# Mutating a minibinder against a phage connector protein

An arginine on a loop marked the binding site of the phage gp6-like head-tail connector protein from Paenibacillus, in contrast to the site's helix-borne leucines and methionines. All structures and binding effects here were computed, not measured.

Target sequence: MSNDQLEAVKGYLRIDFDDDDVIIDGFISAAKQYLINAGVPDQPDNELYKLVVNMMVSMFYENRNVADKDMKLPTVVMNFITQLSVRVV

Starting 92-residue minibinder: SDEEIEEIYEEFKDFSYDEILNESLEVQFLVQELGDEEGLSSENFRELRMVALMPSKESLEKLFKKIKNPELKKALEKILVFQELLVEKAHQ

Here is the predicted structure of the unmutated complex.
Amino acid sequence: MSNDQLEAVKGYLRIDFDDDDVIIDGFISAAKQYLINAGVPDQPDNELYKLVVNMMVSMFYENRNVADKDMKLPTVVMNFITQLSVRVV
Amino acid sequence: SDEEIEEIYEEFKDFSYDEILNESLEVQFLVQELGDEEGLSSENFRELRMVALMPSKESLEKLFKKIKNPELKKALEKILVFQELLVEKAHQ
């Protein structure tokens, strides 16, 4: 369930209406799960992590009505994910 | 502009991969700040965001017709150049 994160993402997207809150919340969850699966744990206070979540949700939101299920993350996002993938050890 | 893009490339072409990545992070935040200062409509800010994520020469040229701040234009040109440099340096 989203909280301040939903409003932060909406601020990044420059969305001031509530009509898409449910779908945006779902995109936030999907982005965080993608990052977990890529070896990036939840880091809500890390500025790069927050930027990457915002970027991924932007891509999902802009493509929300596309029939093609393949998502292509931009090169800059992939580079930032690589930097974030440092393990806790 | 083409000349400004070339000047940026020449300025940063000898930076390391890690240095370019750090510059790219900083300029992504700068674009957000400058976009807010520009007072763009929601639709134009959405376009700005998408250009910053997936820069191309064509998308920059289209967006530049809608923004005035030369600092914001330069930041977007840096994003394009840094995307190219990161690809080049990944093969080193």
């Amino acid at each position: 369930m989203s909280n301040d994160q939903l409003e932060a993402v909406k601020g990044y997207l420059r969305i001031d209406f509530d009509d898409d809150d449910v779908i945006i919340d779902g995109f936030i969850s999907a982005a965080k799960q993608y990052l977990i699966n890529a070896g990036v744990p939840d880091q809500p206070d890390n500025e790069l992590y927050k930027l990457v979540v915002n970027m991924m949700v932007s891509m999902f939101y802009e493509n929300r009505n596309v029939a093609d299920k393949d998502m292509k993350l931009p090169t800059v996002v992939m580079n930032f994910i690589t930097q974030l993938s440092v393990r806790v050890v | 502009s083409d000349e400004e893009i070339e000047e940026i490339y020449e300025e940063f072409k000898d930076f390391s991969y890690d240095e370019i990545l750090n510059e790219s992070l900083e300029v992504q935040f700068l674009v957000q700040e400058l976009g807010d200062e520009e007072g763009l409509s929601s639709e134009n800010f959405r376009e700005l965001r998408m250009v910053a994520l997936m820069p191309s020469k064509e998308s920059l040229e289209k967006l530049f017709k809608k923004i005035k701040n030369p600092e914001l234009k330069k930041a977007l040109e840096k994003i394009l150049v840094f995307q190219e440099l990161l690809v080049e340096k990944a093969h080193q």

Binder helices 2 and 3 formed most of the starting interface. Each round mutated the best design so far, the incumbent, and only winning mutations were carried forward.

## Round 1: F29V, R46Y

With F29V and R46Y, predicted binding weakened sharply, and no reliable complex emerged. Binder Phe29 had rested against target Glu47 and Leu51, while binder Arg46 had formed a salt bridge with target Glu62. Losing either the ring or the charge could have been responsible.

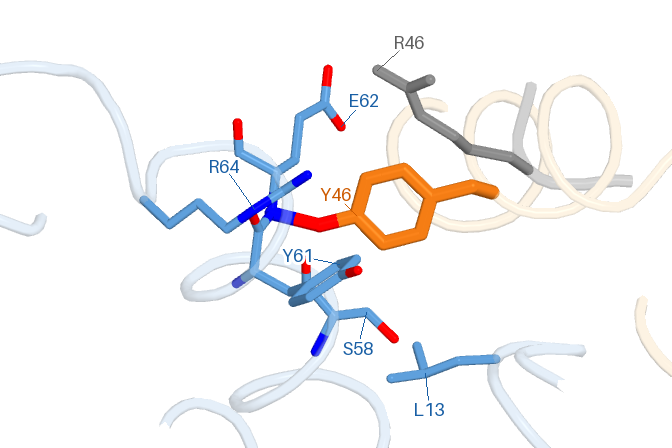
R46Y near target Tyr61 and Glu62, with the old side chain gray, the new one orange and target residues blue. The close-ups each come from a single predicted structure, whose polar contacts are dashed; only those that persist from model to model count as bonds in the text.

## Round 2: R49A, L53H

The R49A/L53H variant was predicted to bind far less strongly, and its placement was uncertain. Alanine could not replace binder Arg49's polar bonds to target Ser58, Glu62 and the Leu13 backbone. Histidine also added polarity where binder Leu53 had met target Met55, Met59 and Pro74.

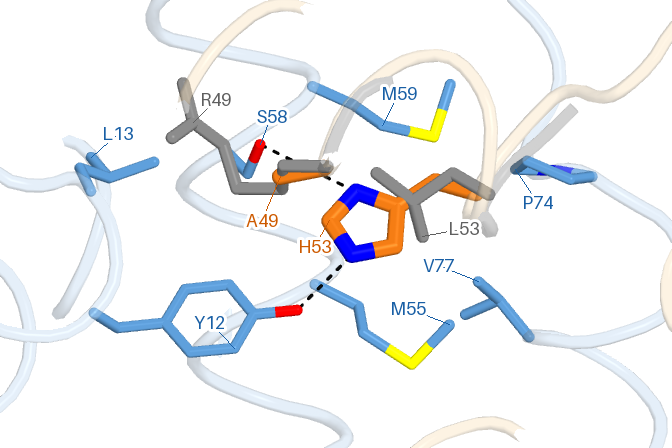
L53H and R49A with target Leu13, Met55, Ser58 and Pro74.

## Round 3: E4I, F45W

When E4I and F45W were introduced, modelled binding improved, and both were kept. Binder Trp45 retained phenylalanine's contact with target Arg14 and added a hydrogen bond to the target Tyr12 backbone. Binder position 4 made no consistent contact before or after, although an indirect contribution remained possible.

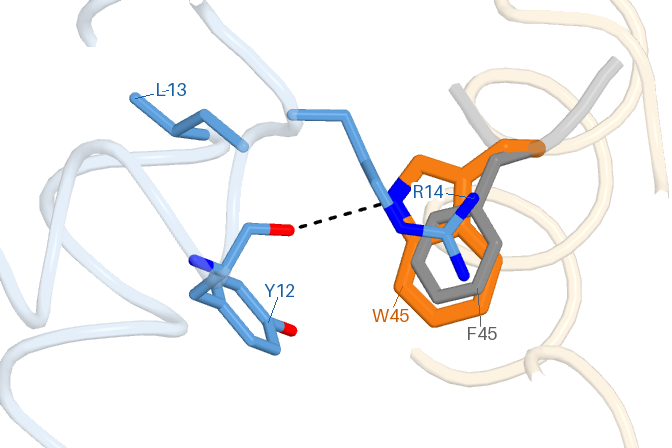
F45W beside target Tyr12, Leu13 and Arg14.

## Round 4: D36E, L86K

With D36E and L86K, computed binding weakened. Binder Asp36 had formed a salt bridge with target Arg14, which the longer glutamate only grazed. Binder Lys86 hardly met target Asn79, where leucine had rested. Binder Tyr17 and Leu21 also lost their respective contacts with target Asn79 and Phe80.

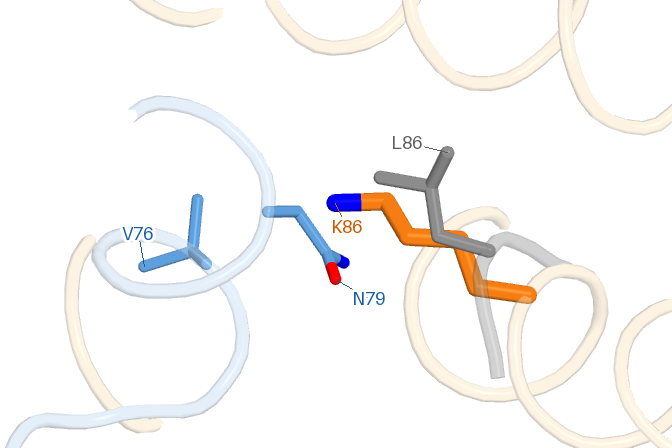
L86K beside target Val76 and Asn79.

## Round 5: L25F, W45F

The L25F/W45F variant was expected to bind more strongly and became the incumbent. Binder Phe25 kept leucine's contacts with target Leu48 and Phe80 and also reached target Glu47 and Leu51. This broader packing may have outweighed losing the hydrogen bond from binder Trp45.

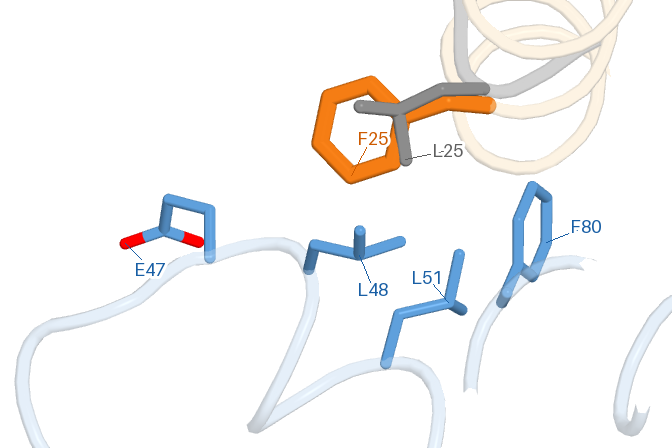
L25F among target Glu47, Leu48, Leu51 and Phe80.

## Round 6: Q28L, Q83N

When Q28L and Q83N were introduced, predicted binding was greatly weakened. Binder Leu28 extended glutamine's contact with target Leu51 to Met55 and Phe80. Binder position 83, previously without a regular partner, brushed target Val76. These contacts did not explain the decline.

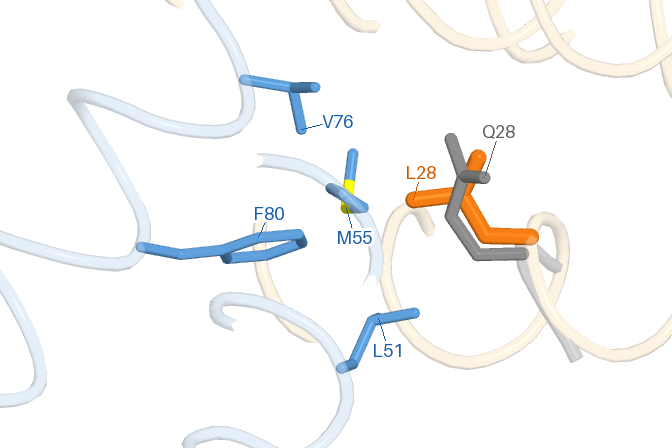
Q28L among target Leu51, Met55 and Phe80.

## Round 7: Y17W, F45M

With Y17W and F45M, modelled binding weakened. Binder Tyr17's hydrogen bond to target Asn79 gave way to simple packing, while binder Met45 still lay against target Arg14. The missing hydroxyl may have mattered, as may the loss of a flat ring beside the arginine.

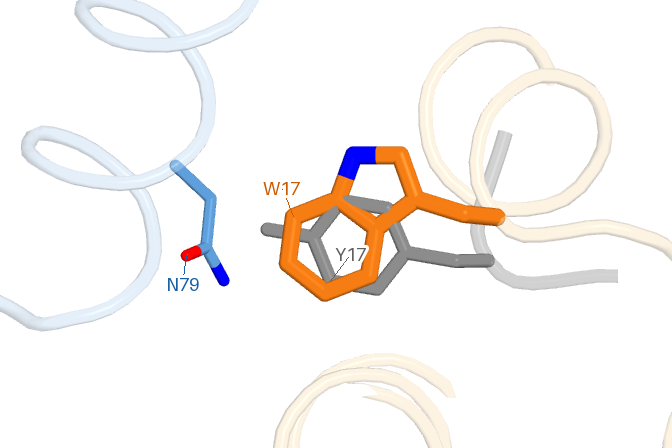
Y17W beside target Asn79.

## Round 8: R49N, L53G

The R49N/L53G variant was predicted to bind more strongly and became the incumbent. Binder Asn49 gave up arginine's links to target Leu13 and Glu62 but hydrogen-bonded to the target Tyr12 backbone. Binder Gly53 traded hydrophobic packing for backbone-to-backbone hydrogen bonds with target Thr75 and Val76. Binder Ser42 and Arg46 gained bonds to the backbone of target Arg14 and Leu13, respectively. Smaller side chains perhaps allowed a closer approach.

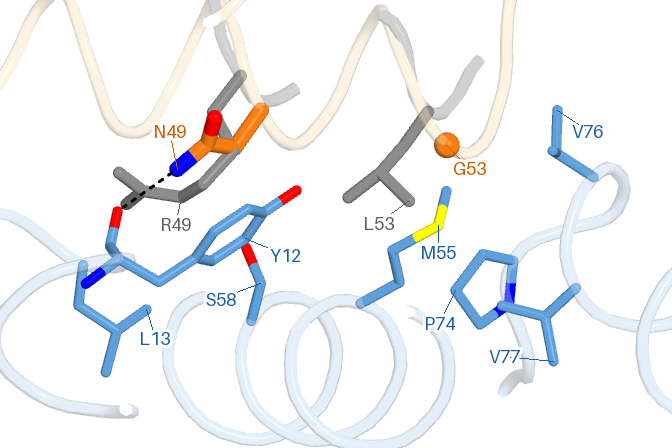
L53G and R49N with target Tyr12, Leu13, Pro74 and Val76.

## Round 9: Q32L, F45W

When Q32L and F45W were introduced, computed binding fell steeply, leaving no dependable pose. Leucine could not supply binder Gln32's hydrogen bond to target Arg14, and tryptophan added bulk where binder Phe45 had met that same arginine.

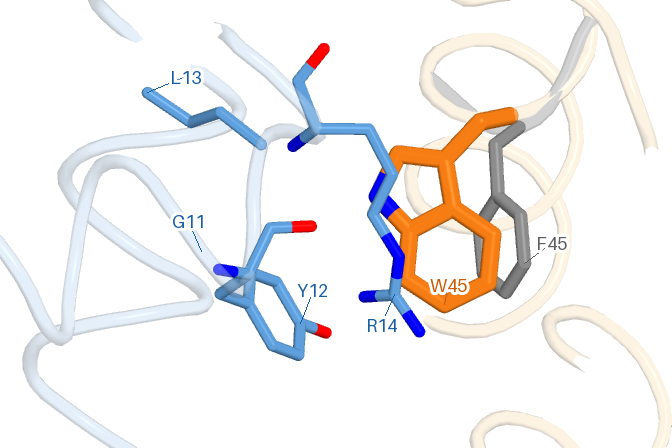
F45W overlaid on the earlier design's pose, near target Tyr12 and Arg14.

## Round 10: F45W, M54F

With F45W and M54F, predicted binding weakened greatly. Binder Trp45 again bonded to the target Tyr12 backbone. Binder Phe54 kept methionine's contacts with target Met59, Pro74 and Thr75, adding Lys72 and Leu73. The contacts left this result unexplained.

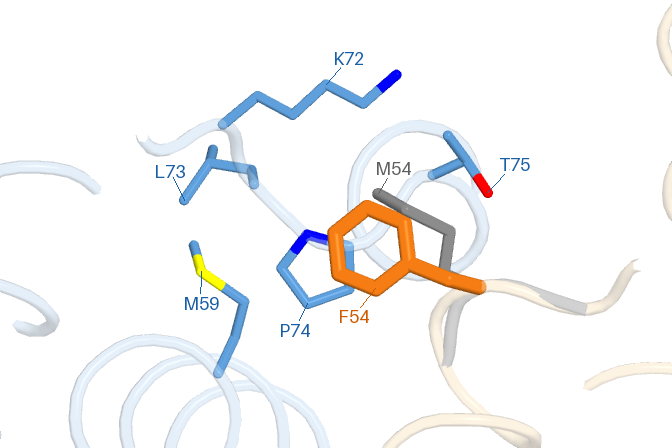
M54F beside target Met59 and Lys72 through Thr75.

## Round 11: Q32R, G35A

The Q32R/G35A variant was expected to bind less strongly. Binder position 32 switched its hydrogen bond from target Arg14 to Tyr12, possibly reflecting repulsion between the arginines. Binder position 35 still lacked a consistent partner, and binder Arg46 lost contact with target Tyr61.

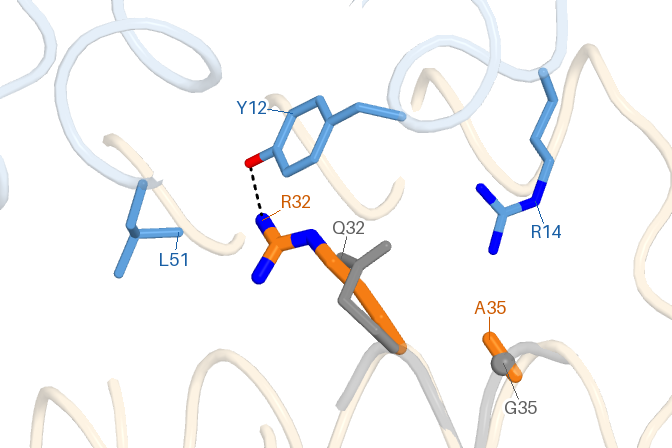
Q32R and G35A with target Tyr12, Arg14 and Leu51.

## Round 12: Q32R, F45W

When Q32R and F45W were introduced, modelled binding was sharply weakened. Both new side chains hydrogen-bonded to target Tyr12, but binder positions 32 and 42 lost their bonds to target Arg14. Binder Phe25 and Arg46 also left target Phe80 and Tyr61, respectively, suggesting that the added bulk had shifted the interface.

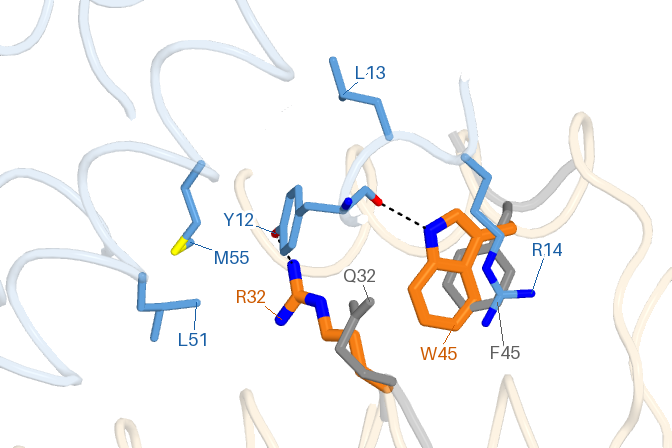
Q32R and F45W near target Tyr12, Leu13 and Arg14.

## Round 13: F45W, N49R

With F45W and N49R, computed binding weakened. Binder Trp45 stayed against target Arg14, and binder Arg49 recovered its original bonds to target Leu13, Ser58 and Glu62. However, binder Ser42 and Arg46 lost the bonds gained in round 8, which may have been worth more.

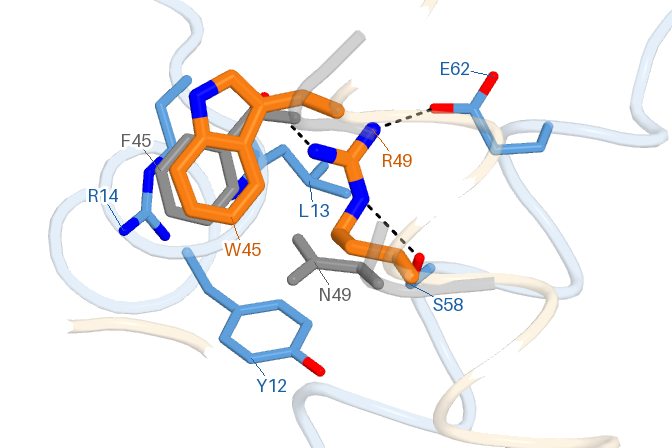
N49R and F45W with target Leu13, Arg14, Ser58 and Glu62.

## Round 14: A52Y, G53N

The A52Y/G53N variant was predicted to bind far less strongly. Both new side chains leaned on target Met55, which binder Ala52 had only brushed, but binder Gly53's backbone bonds to target Thr75 and Val76 disappeared. The larger residues plausibly held the backbones apart.

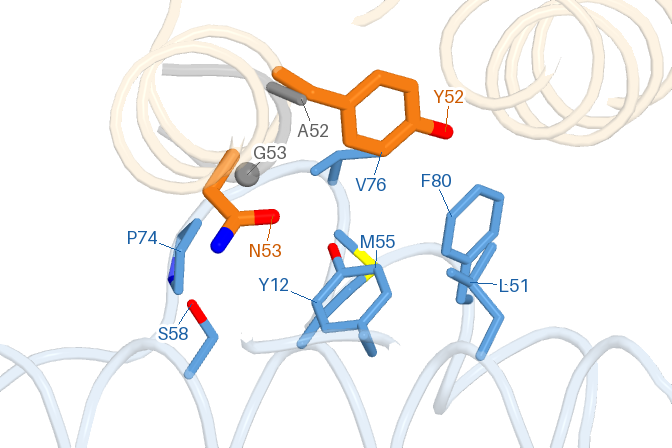
G53N and A52Y near target Met55, Pro74 and Val76.

## Round 15: A52Q, L86I

When A52Q and L86I were introduced, expected binding dropped steeply, with no trustworthy complex. Glutamine may have been too large where binder Ala52 had skimmed target Met55 and Val76. Alternatively, isoleucine's different branching may have disturbed binder position 86's fit against target Asn79.

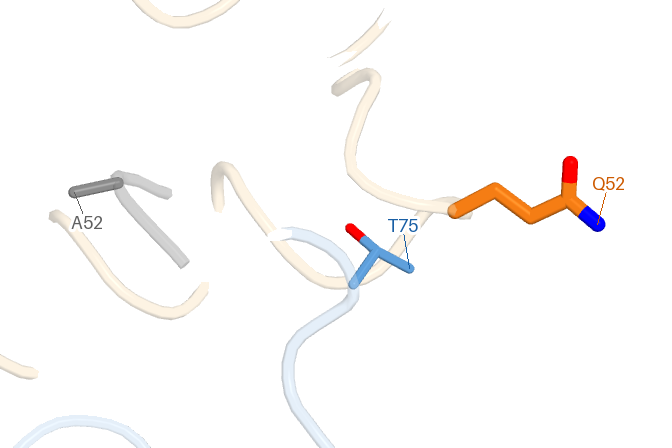
A52Q overlaid on the earlier design's pose, beside target Thr75.

## Round 16: L21F, R46Y

With L21F and R46Y, predicted binding weakened severely, and the binder could not be placed reliably. Binder Leu21 had nestled against target Asn79, Phe80 and Gln83, where a ring may not have fitted. Tyrosine also lacked the charged group through which binder Arg46 had engaged target Glu62, and put that residue's bonds to the target Leu13 and Arg14 backbone at risk.

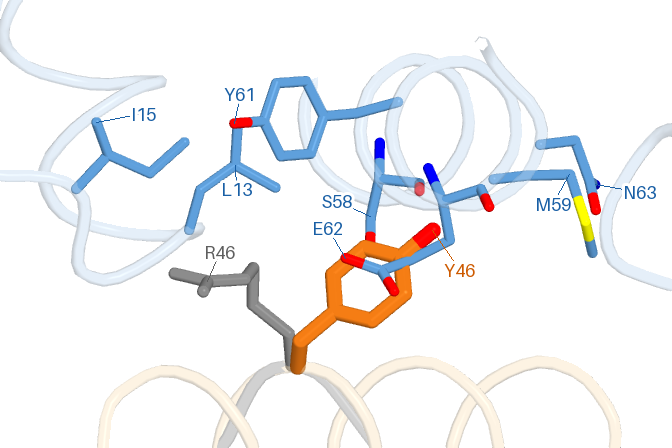
R46Y overlaid on the earlier design's pose, near target Leu13, Tyr61 and Glu62.

## The final design

The round 8 design was the best overall. It carried E4I, L25F, R49N and L53G, and its predicted binding was far better than the starting design's.

Final sequence: SDEIIEEIYEEFKDFSYDEILNESFEVQFLVQELGDEEGLSSENFRELNMVAGMPSKESLEKLFKKIKNPELKKALEKILVFQELLVEKAHQ

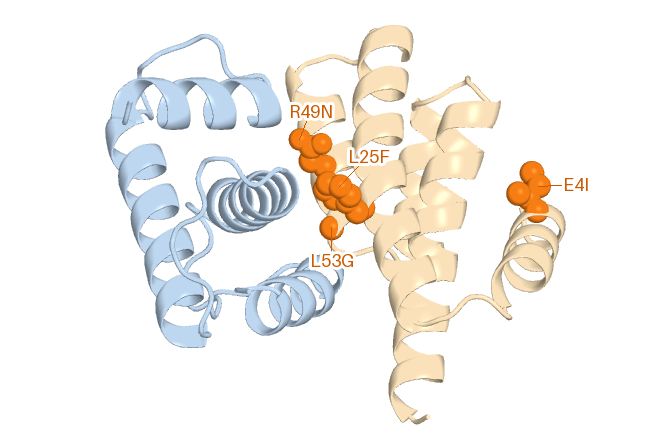
The final complex, with the target pale blue, the binder pale orange and side chains changed from the start as orange spheres.

## What the predictions favored

Because mutations came in pairs, preferences at single positions remained inferences. Around target Tyr12 to Arg14, the predictions favored a polar network: hydrogen bonds from binder Gln32, Ser42 and a short Asn49, a salt bridge from binder Asp36, and binder Arg46 linking that backbone to target Glu62. Phenylalanine suited binder position 45. Tryptophan there accompanied an early gain, but only losses after round 8.

On the target's hydrophobic surface around Leu48, Leu51 and Phe80, they favored an aromatic binder Phe25 and an aliphatic Leu21, with binder Gln28 left polar. Binder Tyr17 and Leu86 offered target Asn79 a hydrogen bond and packing. Near target Pro74 to Val76, they favored small binder residues, Ala52 and Gly53, followed by a flexible Met54.

The predictions argued against enlarging binder positions 52 to 54, replacing binder Gln32 with leucine or arginine, or replacing binder Arg46 with tyrosine. Extra side-chain contact alone was a poor guide to predicted binding, particularly when hydrogen bonds to the target backbone were lost.